Researcher: The target is a DUF433 domain-containing protein from Agromyces, possibly just one domain of it, and the binder is a nanobody.

Target sequence: MKATEPRLTRAVVEWTGWGTAPVPVRDDARVIARFGATAGPALVKAARRLEADYTGCSAEFRTRHPELGVDAVEALAWANAHDTL

Starting nanobody: DVQLVESGGGLVQAGGSLRLSCAASGFTFSDHPMYWGRQAPGKGREWVSGIQAGGDTTAYASSVKGRFTISRDNAKNTLYLQMNNLKPEDTALYYCARFRPSDTSEPGFYWGQGTQVTVSS

Computed backbone of the complex, before any changes:
Amino acid sequence: MKATEPRLTRAVVEWTGWGTAPVPVRDDARVIARFGATAGPALVKAARRLEADYTGCSAEFRTRHPELGVDAVEALAWANAHDTL
Amino acid sequence: DVQLVESGGGLVQAGGSLRLSCAASGFTFSDHPMYWGRQAPGKGREWVSGIQAGGDTTAYASSVKGRFTISRDNAKNTLYLQMNNLKPEDTALYYCARFRPSDTSEPGFYWGQGTQVTVSS
Repeated sequence: MKATEPRLTRAVVEWTGWGTAPVPVRDDARVIARFGATAGPALVKAARRLEADYTGCSAEFRTRHPELGVDAVEALAWANAHDTL
Repeated sequence: DVQLVESGGGLVQAGGSLRLSCAASGFTFSDHPMYWGRQAPGKGREWVSGIQAGGDTTAYASSVKGRFTISRDNAKNTLYLQMNNLKPEDTALYYCARFRPSDTSEPGFYWGQGTQVTVSS
């Protein structure tokens, strides 16, 4: 089934810097610049909640968050793994 | 199979320099950001530096900024860490790493056996 939250997926990718940054960055300002002053802060808050909810197991996380695209799950996995590098 | 082999460690006096190398094989090196980490005796692992796949963008832990330089040669599948003005607190096992996405296991990193750096005062 395709992801049902494409904006949230993109926001998580942008927030973490997955694919563009050399290390995870958790960049609120980048998300706000991308999505605007109304939607951006809400998307940052959602990204933080998703990161806090990620337990280190992507398969389990996908089961609980079928709305997310694969890139967002990979971004969160990357940020989580890097914290323990 | 992904392999990362670190070299260039050794014993050096404080203020000295070392250059570490990491030979990569088993994957398309130029497609992946790469990292250096270190682990001092009796301590947890610590991120040191990261570099984007193309080499354009780098990041450093605050404890090493201005002293260490990460670089890569994508034609040689080799990652480097130039370490200048070394301090005794830089003593650690240094390892290079590549992110391991998890289709079949938990996400984490591939890393090598490491190369020992010992800085005497």

What does the site look like?

Modeller: It combines target helices, carrying S58, R62, E74, A77, W78, A81 and H82, with loop residues including W18, T20 to V23, and L85. Numbering is sequential along each chain, with no antibody scheme. All structures and binding outcomes here are predicted rather than measured.

Researcher: What does T57L/P107H/F109R do to the nanobody? T57 in CDR2 touches target P22, while in CDR3, P107 meets target A77 and F109 lies against A81, H82 and L85.

Modeller: Predicted affinity decreases sharply, and the mutant has no reliable placement. A charge on that largely nonpolar patch may be costly, but the three mutations cannot be separated.

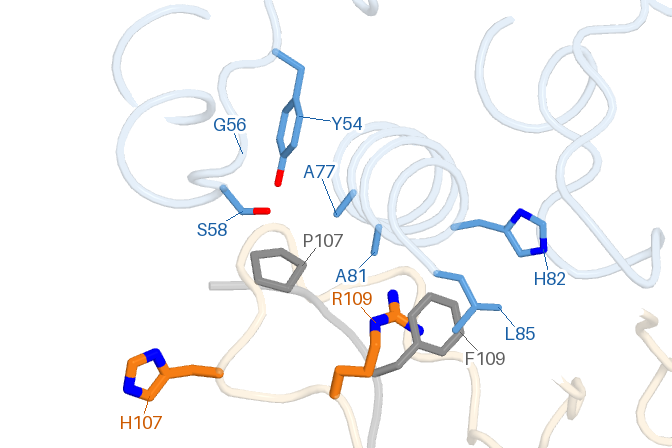
F109R and P107H overlaid on the earlier pose near target A77, A81, H82 and L85, with old side chains gray, new ones orange and target residues blue. Each close-up shows one of several predicted models, with close polar atoms joined by dashes; some don't hold up in repeat predictions, and the text doesn't count them.

Researcher: And F109I alone, replacing the ring against target A81, H82 and L85?

Modeller: It is predicted to bind worse, with an uncertain pose. Isoleucine is still hydrophobic, so the ring's flat shape or reach probably matters.

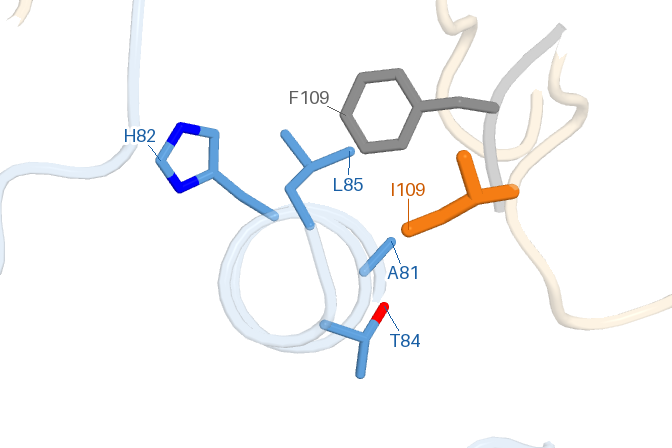
F109I beside target A81, H82 and L85.

Researcher: G50 in CDR2 only grazes target P22 and V23. What about G50F?

Modeller: Predicted affinity decreases, and no dependable pose emerges. There may be too little room for a ring where glycine sits.

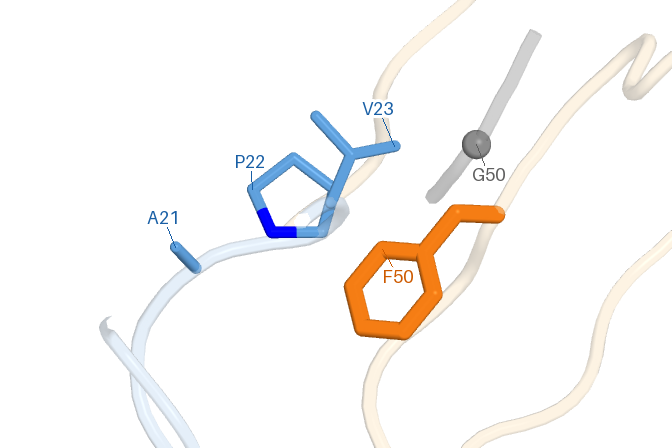
G50F near target A21, P22 and V23.

Researcher: E106 in CDR3 brushes target G56 and C57. How does E106I fare?

Modeller: Predicted affinity is essentially unchanged, so the starting design stays. I106 rests on target G56, and binder D103 gains a salt bridge to target R62, but these contacts bring no evident net benefit.

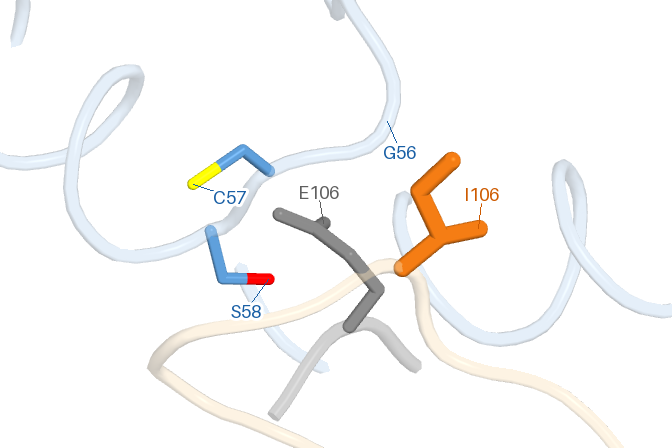
E106I beside target G56, C57 and S58.

Researcher: F99 in CDR3 sits among target W18, A77, W78 and A81. What happens with F99N?

Modeller: The mutant is predicted to bind far worse and cannot be placed with confidence. A small polar amide is probably a poor partner for tryptophan rings and alanine methyl groups.

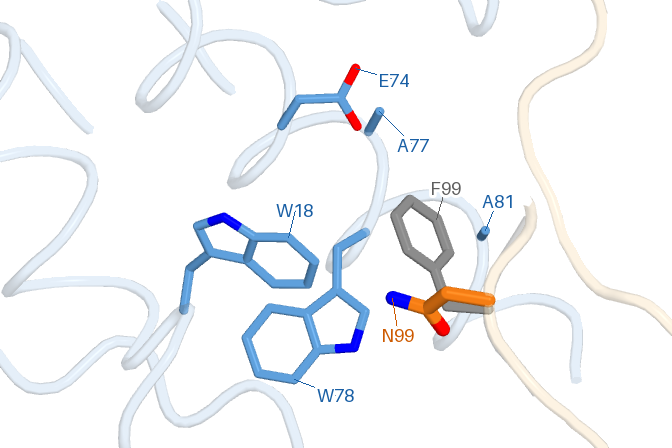
F99N overlaid on the earlier pose among target W18, A77, W78 and A81.

Researcher: What about P101F? That CDR3 proline makes only marginal contact with target E74.

Modeller: Predicted affinity increases greatly, making this the best design so far. F101 lies against target S58, V70, V73, E74 and A77. Nearby, binder S102 gains a backbone hydrogen bond to target S58, binder P107 also meets S58, and binder D103 forms a salt bridge with target R62. The ring likely covers helical surface that proline leaves open, and may help the loop settle.

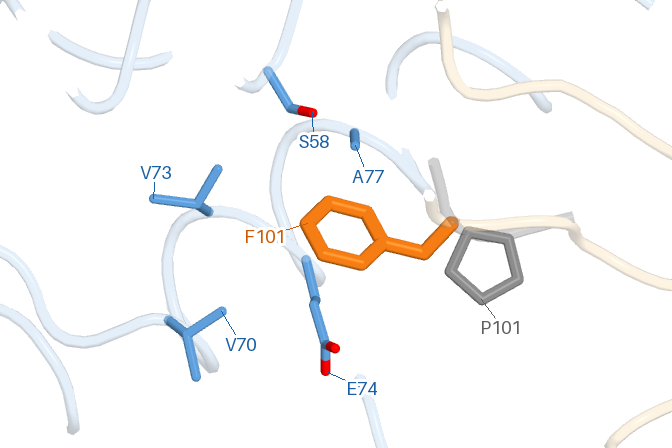
P101F among target S58, V70, V73, E74 and A77.

Researcher: With F101 kept, what does Y35T/A59K/P107V do? Y35 in CDR1 hydrogen-bonds to target W78 and the P22 backbone, and touches V23 and H82. Binder A59 in CDR2 meets target P22 and V23, and binder P107 meets target S58 and A77.

Modeller: It is predicted to bind much worse. T35 only skims target P22 and H82, K59 keeps just V23, and V107 just A77. The nanobody's framework W47 also loses contact with target L85. Losing tyrosine's reach and hydrogen bonds is a plausible cause, though the other mutations may contribute.

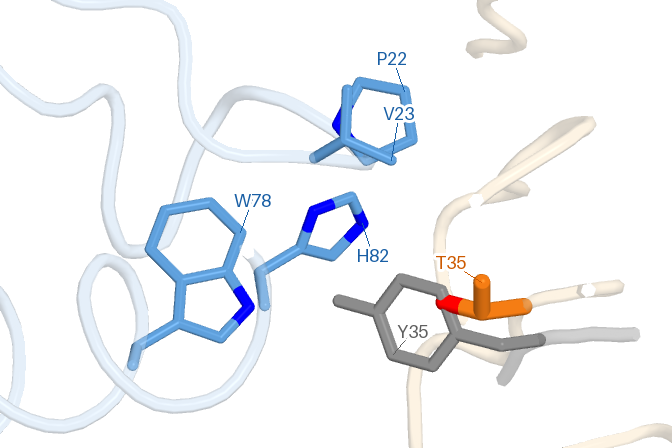
Y35T near target P22, V23, W78 and H82.

Researcher: And F99L, at the ring surrounded by target W18, A77, W78 and A81?

Modeller: There is a large decrease in predicted affinity, with no trustworthy pose. Since leucine and asparagine both fare badly, this spot seems to need aromatic shape and size as well as hydrophobicity.

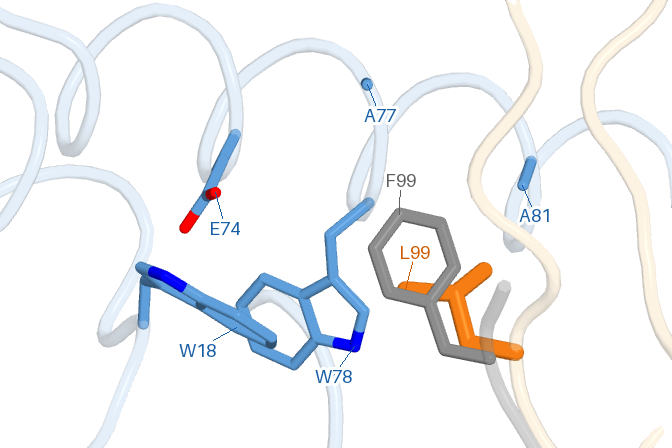
F99L among target W18, A77, W78 and A81.

Researcher: How does F101K/E106L/P107Q compare? In CDR3, F101 covers target S58, V70, V73, E74 and A77, E106 grazes G56 and C57, and P107 touches S58 and A77.

Modeller: This mutant is predicted to bind worse. K101 hardly reaches target E74, L106 has no stable contact, and the binder's D103 salt bridge disappears. Q107 hydrogen-bonds to target Y54 and N80 and touches Y54, G56 and A77. Those gains may not repay the loss of the ring, but no single mutation is isolated.

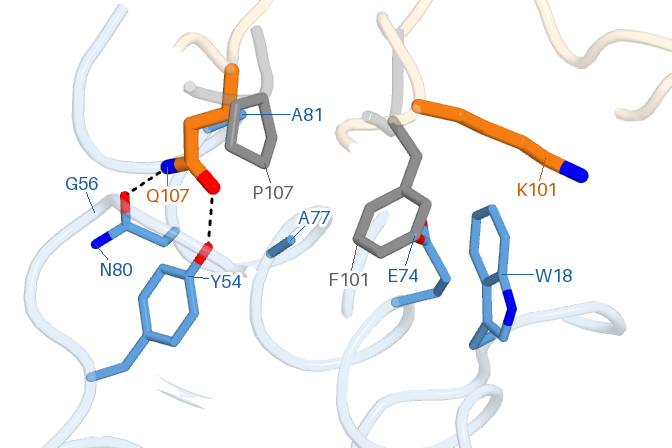
P107Q and F101K near target Y54, G56, E74, A77 and N80.

Researcher: T57 in CDR2 rests on target P22. What does T57D do?

Modeller: Predicted affinity increases, so D57 joins F101 in the best design so far. Aspartate still rests on target P22, while binder A59 loses its contact there. The contacts do not explain the gain, though an electrostatic effect is possible.

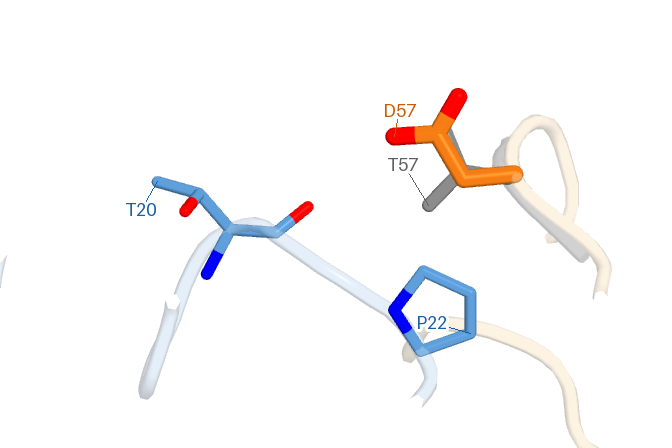
T57D beside target T20 and P22.

Researcher: And D57W, replacing that aspartate on target P22?

Modeller: It is predicted to bind worse, so D57 stays. W57 spreads over target T20, A21 and P22, and binder Y35 gains packing against P22, but binder S102 loses its backbone hydrogen bond to target S58. The position may suit a small, charged side chain better than a bulky one, even one that touches more.

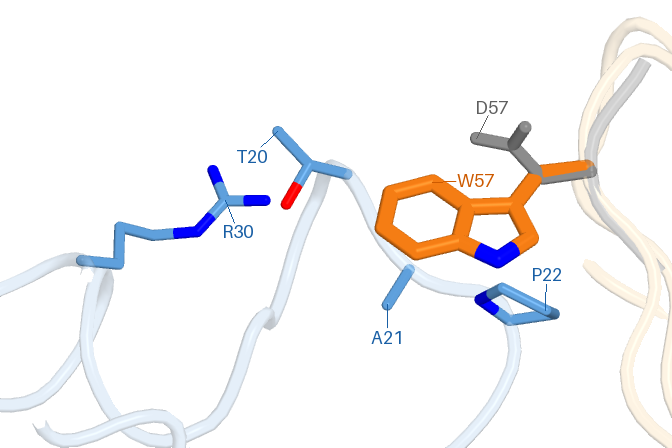
D57W near target T20, A21, P22 and R30.

Researcher: Binder Y35 now hydrogen-bonds to target W78 and the P22 backbone and leans on H82. What about Y35F?

Modeller: Predicted affinity decreases. F35 touches target H82 and L85 but makes neither hydrogen bond. Binder W47 loses its packing and hydrogen bond with target H82 and meets V23 instead, while binder F109 gains target L85. Only a hydroxyl is removed, so its bonds likely help hold this region in register.

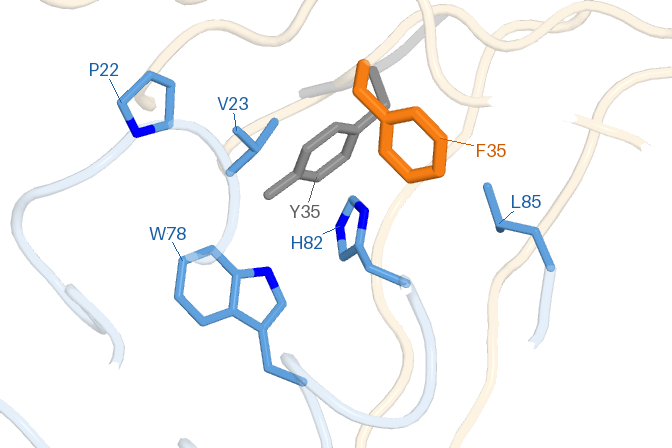
Y35F among target P22, W78, H82 and L85.

Researcher: What about F99W/E106Q/F109V in CDR3? F99 contacts target W18, A77, W78 and A81, E106 brushes G56, and F109 touches A81 and H82.

Modeller: It is predicted to bind far worse, and its placement is unresolved. Tryptophan may crowd position 99 and valine may underfill 109, but their shares are unknown.

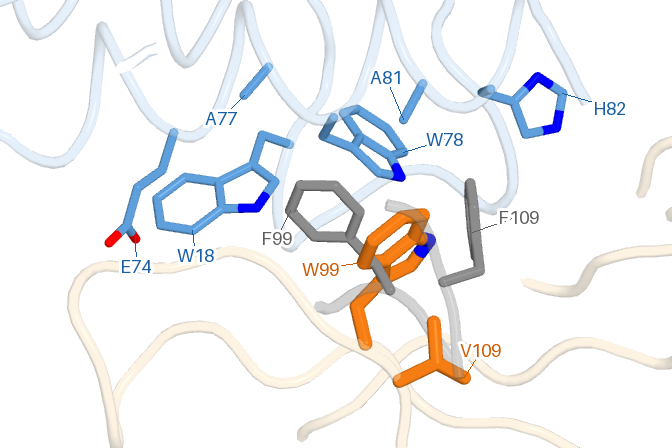
F99W and F109V near target W18, W78, A81 and H82.

Researcher: How about Y35H, for the tyrosine that bonds to target P22 and W78 and touches H82?

Modeller: Predicted affinity decreases steeply, leaving no reliable pose. Histidine can form hydrogen bonds, but it is shorter and more polar, so it probably reproduces neither tyrosine's reach nor the packing that phenylalanine retains.

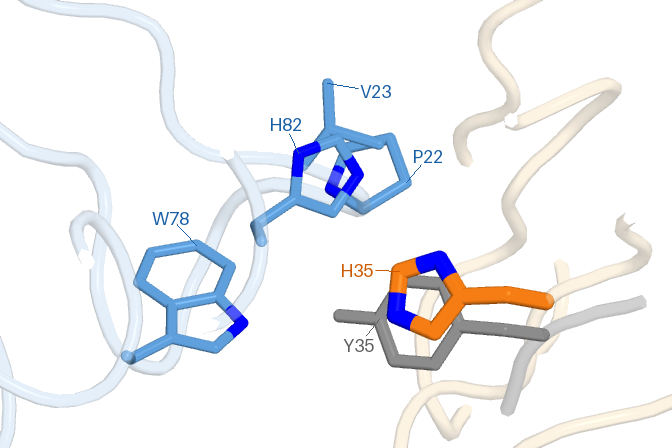
Y35H near target P22, V23, W78 and H82.

Researcher: And T58I/F99Y/F109V? Binder T58 in CDR2 skims target P22, F99 sits among target W18, A77, W78 and A81, and F109 meets A81 and H82.

Modeller: The mutant is predicted to bind much worse, with no convincing pose. A hydroxyl may fit poorly at 99. However, both F99Y and F99W come with F109V, and isoleucine at 109 is already unfavorable, so neither ring can be judged alone.

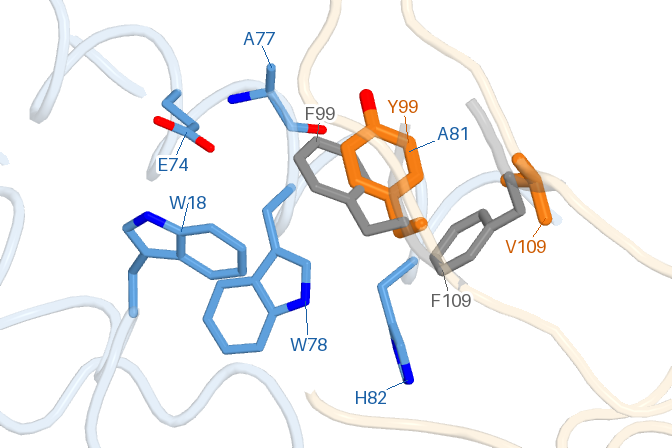
F99Y and F109V overlaid on the earlier pose near target W18, W78, A81 and H82.

Researcher: What does Q52T/E106P/P107S do? Q52 in CDR2 hydrogen-bonds to the backbone of target G19 and A21 and lies along T20 to P22. In CDR3, E106 grazes target G56, and P107 touches S58 and A77.

Modeller: It is predicted to bind better and becomes the best design so far. T52 rests on target A21 and P22 without glutamine's hydrogen bonds, while P106 and S107 make only light contact. Binder D103 gains packing and a backbone-to-backbone hydrogen bond with target A59. Binder F101 loses target V70 and V73, and binder S102 loses its bond to target S58. Shifting the proline may reshape CDR3 favorably, but the credit belongs to the three mutations as a set.

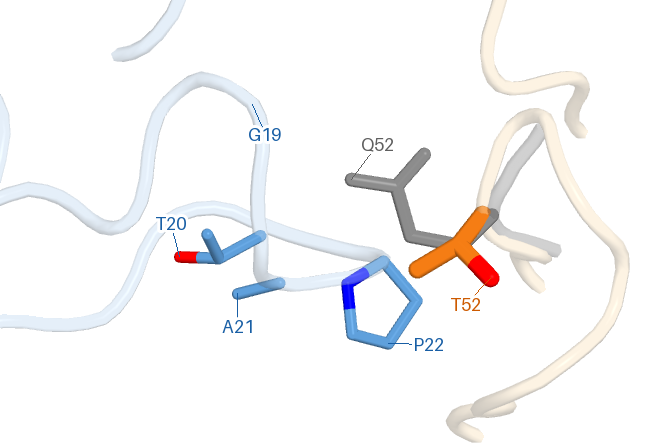
Q52T beside target G19, T20, A21 and P22.

Researcher: Which design is best overall?

Modeller: The one carrying Q52T/T57D/P101F/E106P/P107S. It is predicted to bind far better than the start, and its interface is modelled with confidence.

Final sequence: DVQLVESGGGLVQAGGSLRLSCAASGFTFSDHPMYWGRQAPGKGREWVSGITAGGDDTAYASSVKGRFTISRDNAKNTLYLQMNNLKPEDTALYYCARFRFSDTSPSGFYWGQGTQVTVSS

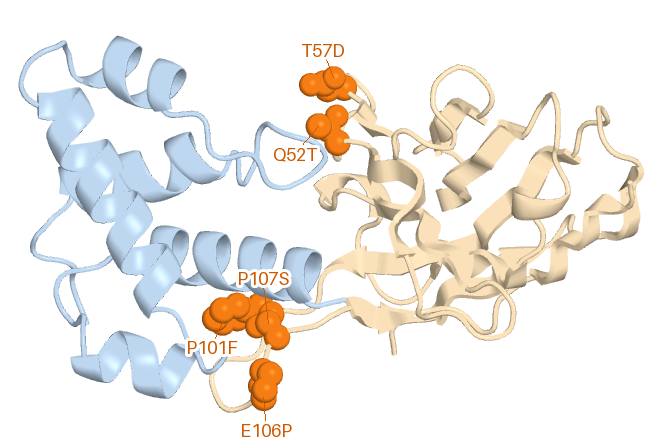
The whole final complex, with the target pale blue, the binder pale orange and side chains that differ from the start as orange spheres.

Researcher: What does this target want from a binder?

Modeller: The predictions favor aromatic side chains against its helices. In CDR3, that means phenylalanine at 99 against target W18, A77, W78 and A81, at 101 against S58, E74 and A77, and at 109 against A81 and H82. Binder position 35 favors tyrosine, with its hydrogen bonds to target W78 and the P22 backbone.

Around that core, the nanobody's framework R45, W47 and W111 meet target L85, W47 also engages target H82, and binder D103 pairs with target R62 and A59. Beside target P22, the predictions favor aspartate at binder position 57 over threonine or tryptophan. Binder T52, P106 and S107 are supported only together.

They argue against a bulky ring at binder position 50 or 57, replacing Y35, or trading the rings at 99 and 109 for smaller side chains, even hydrophobic ones. Extra contacts alone do not guarantee higher predicted affinity.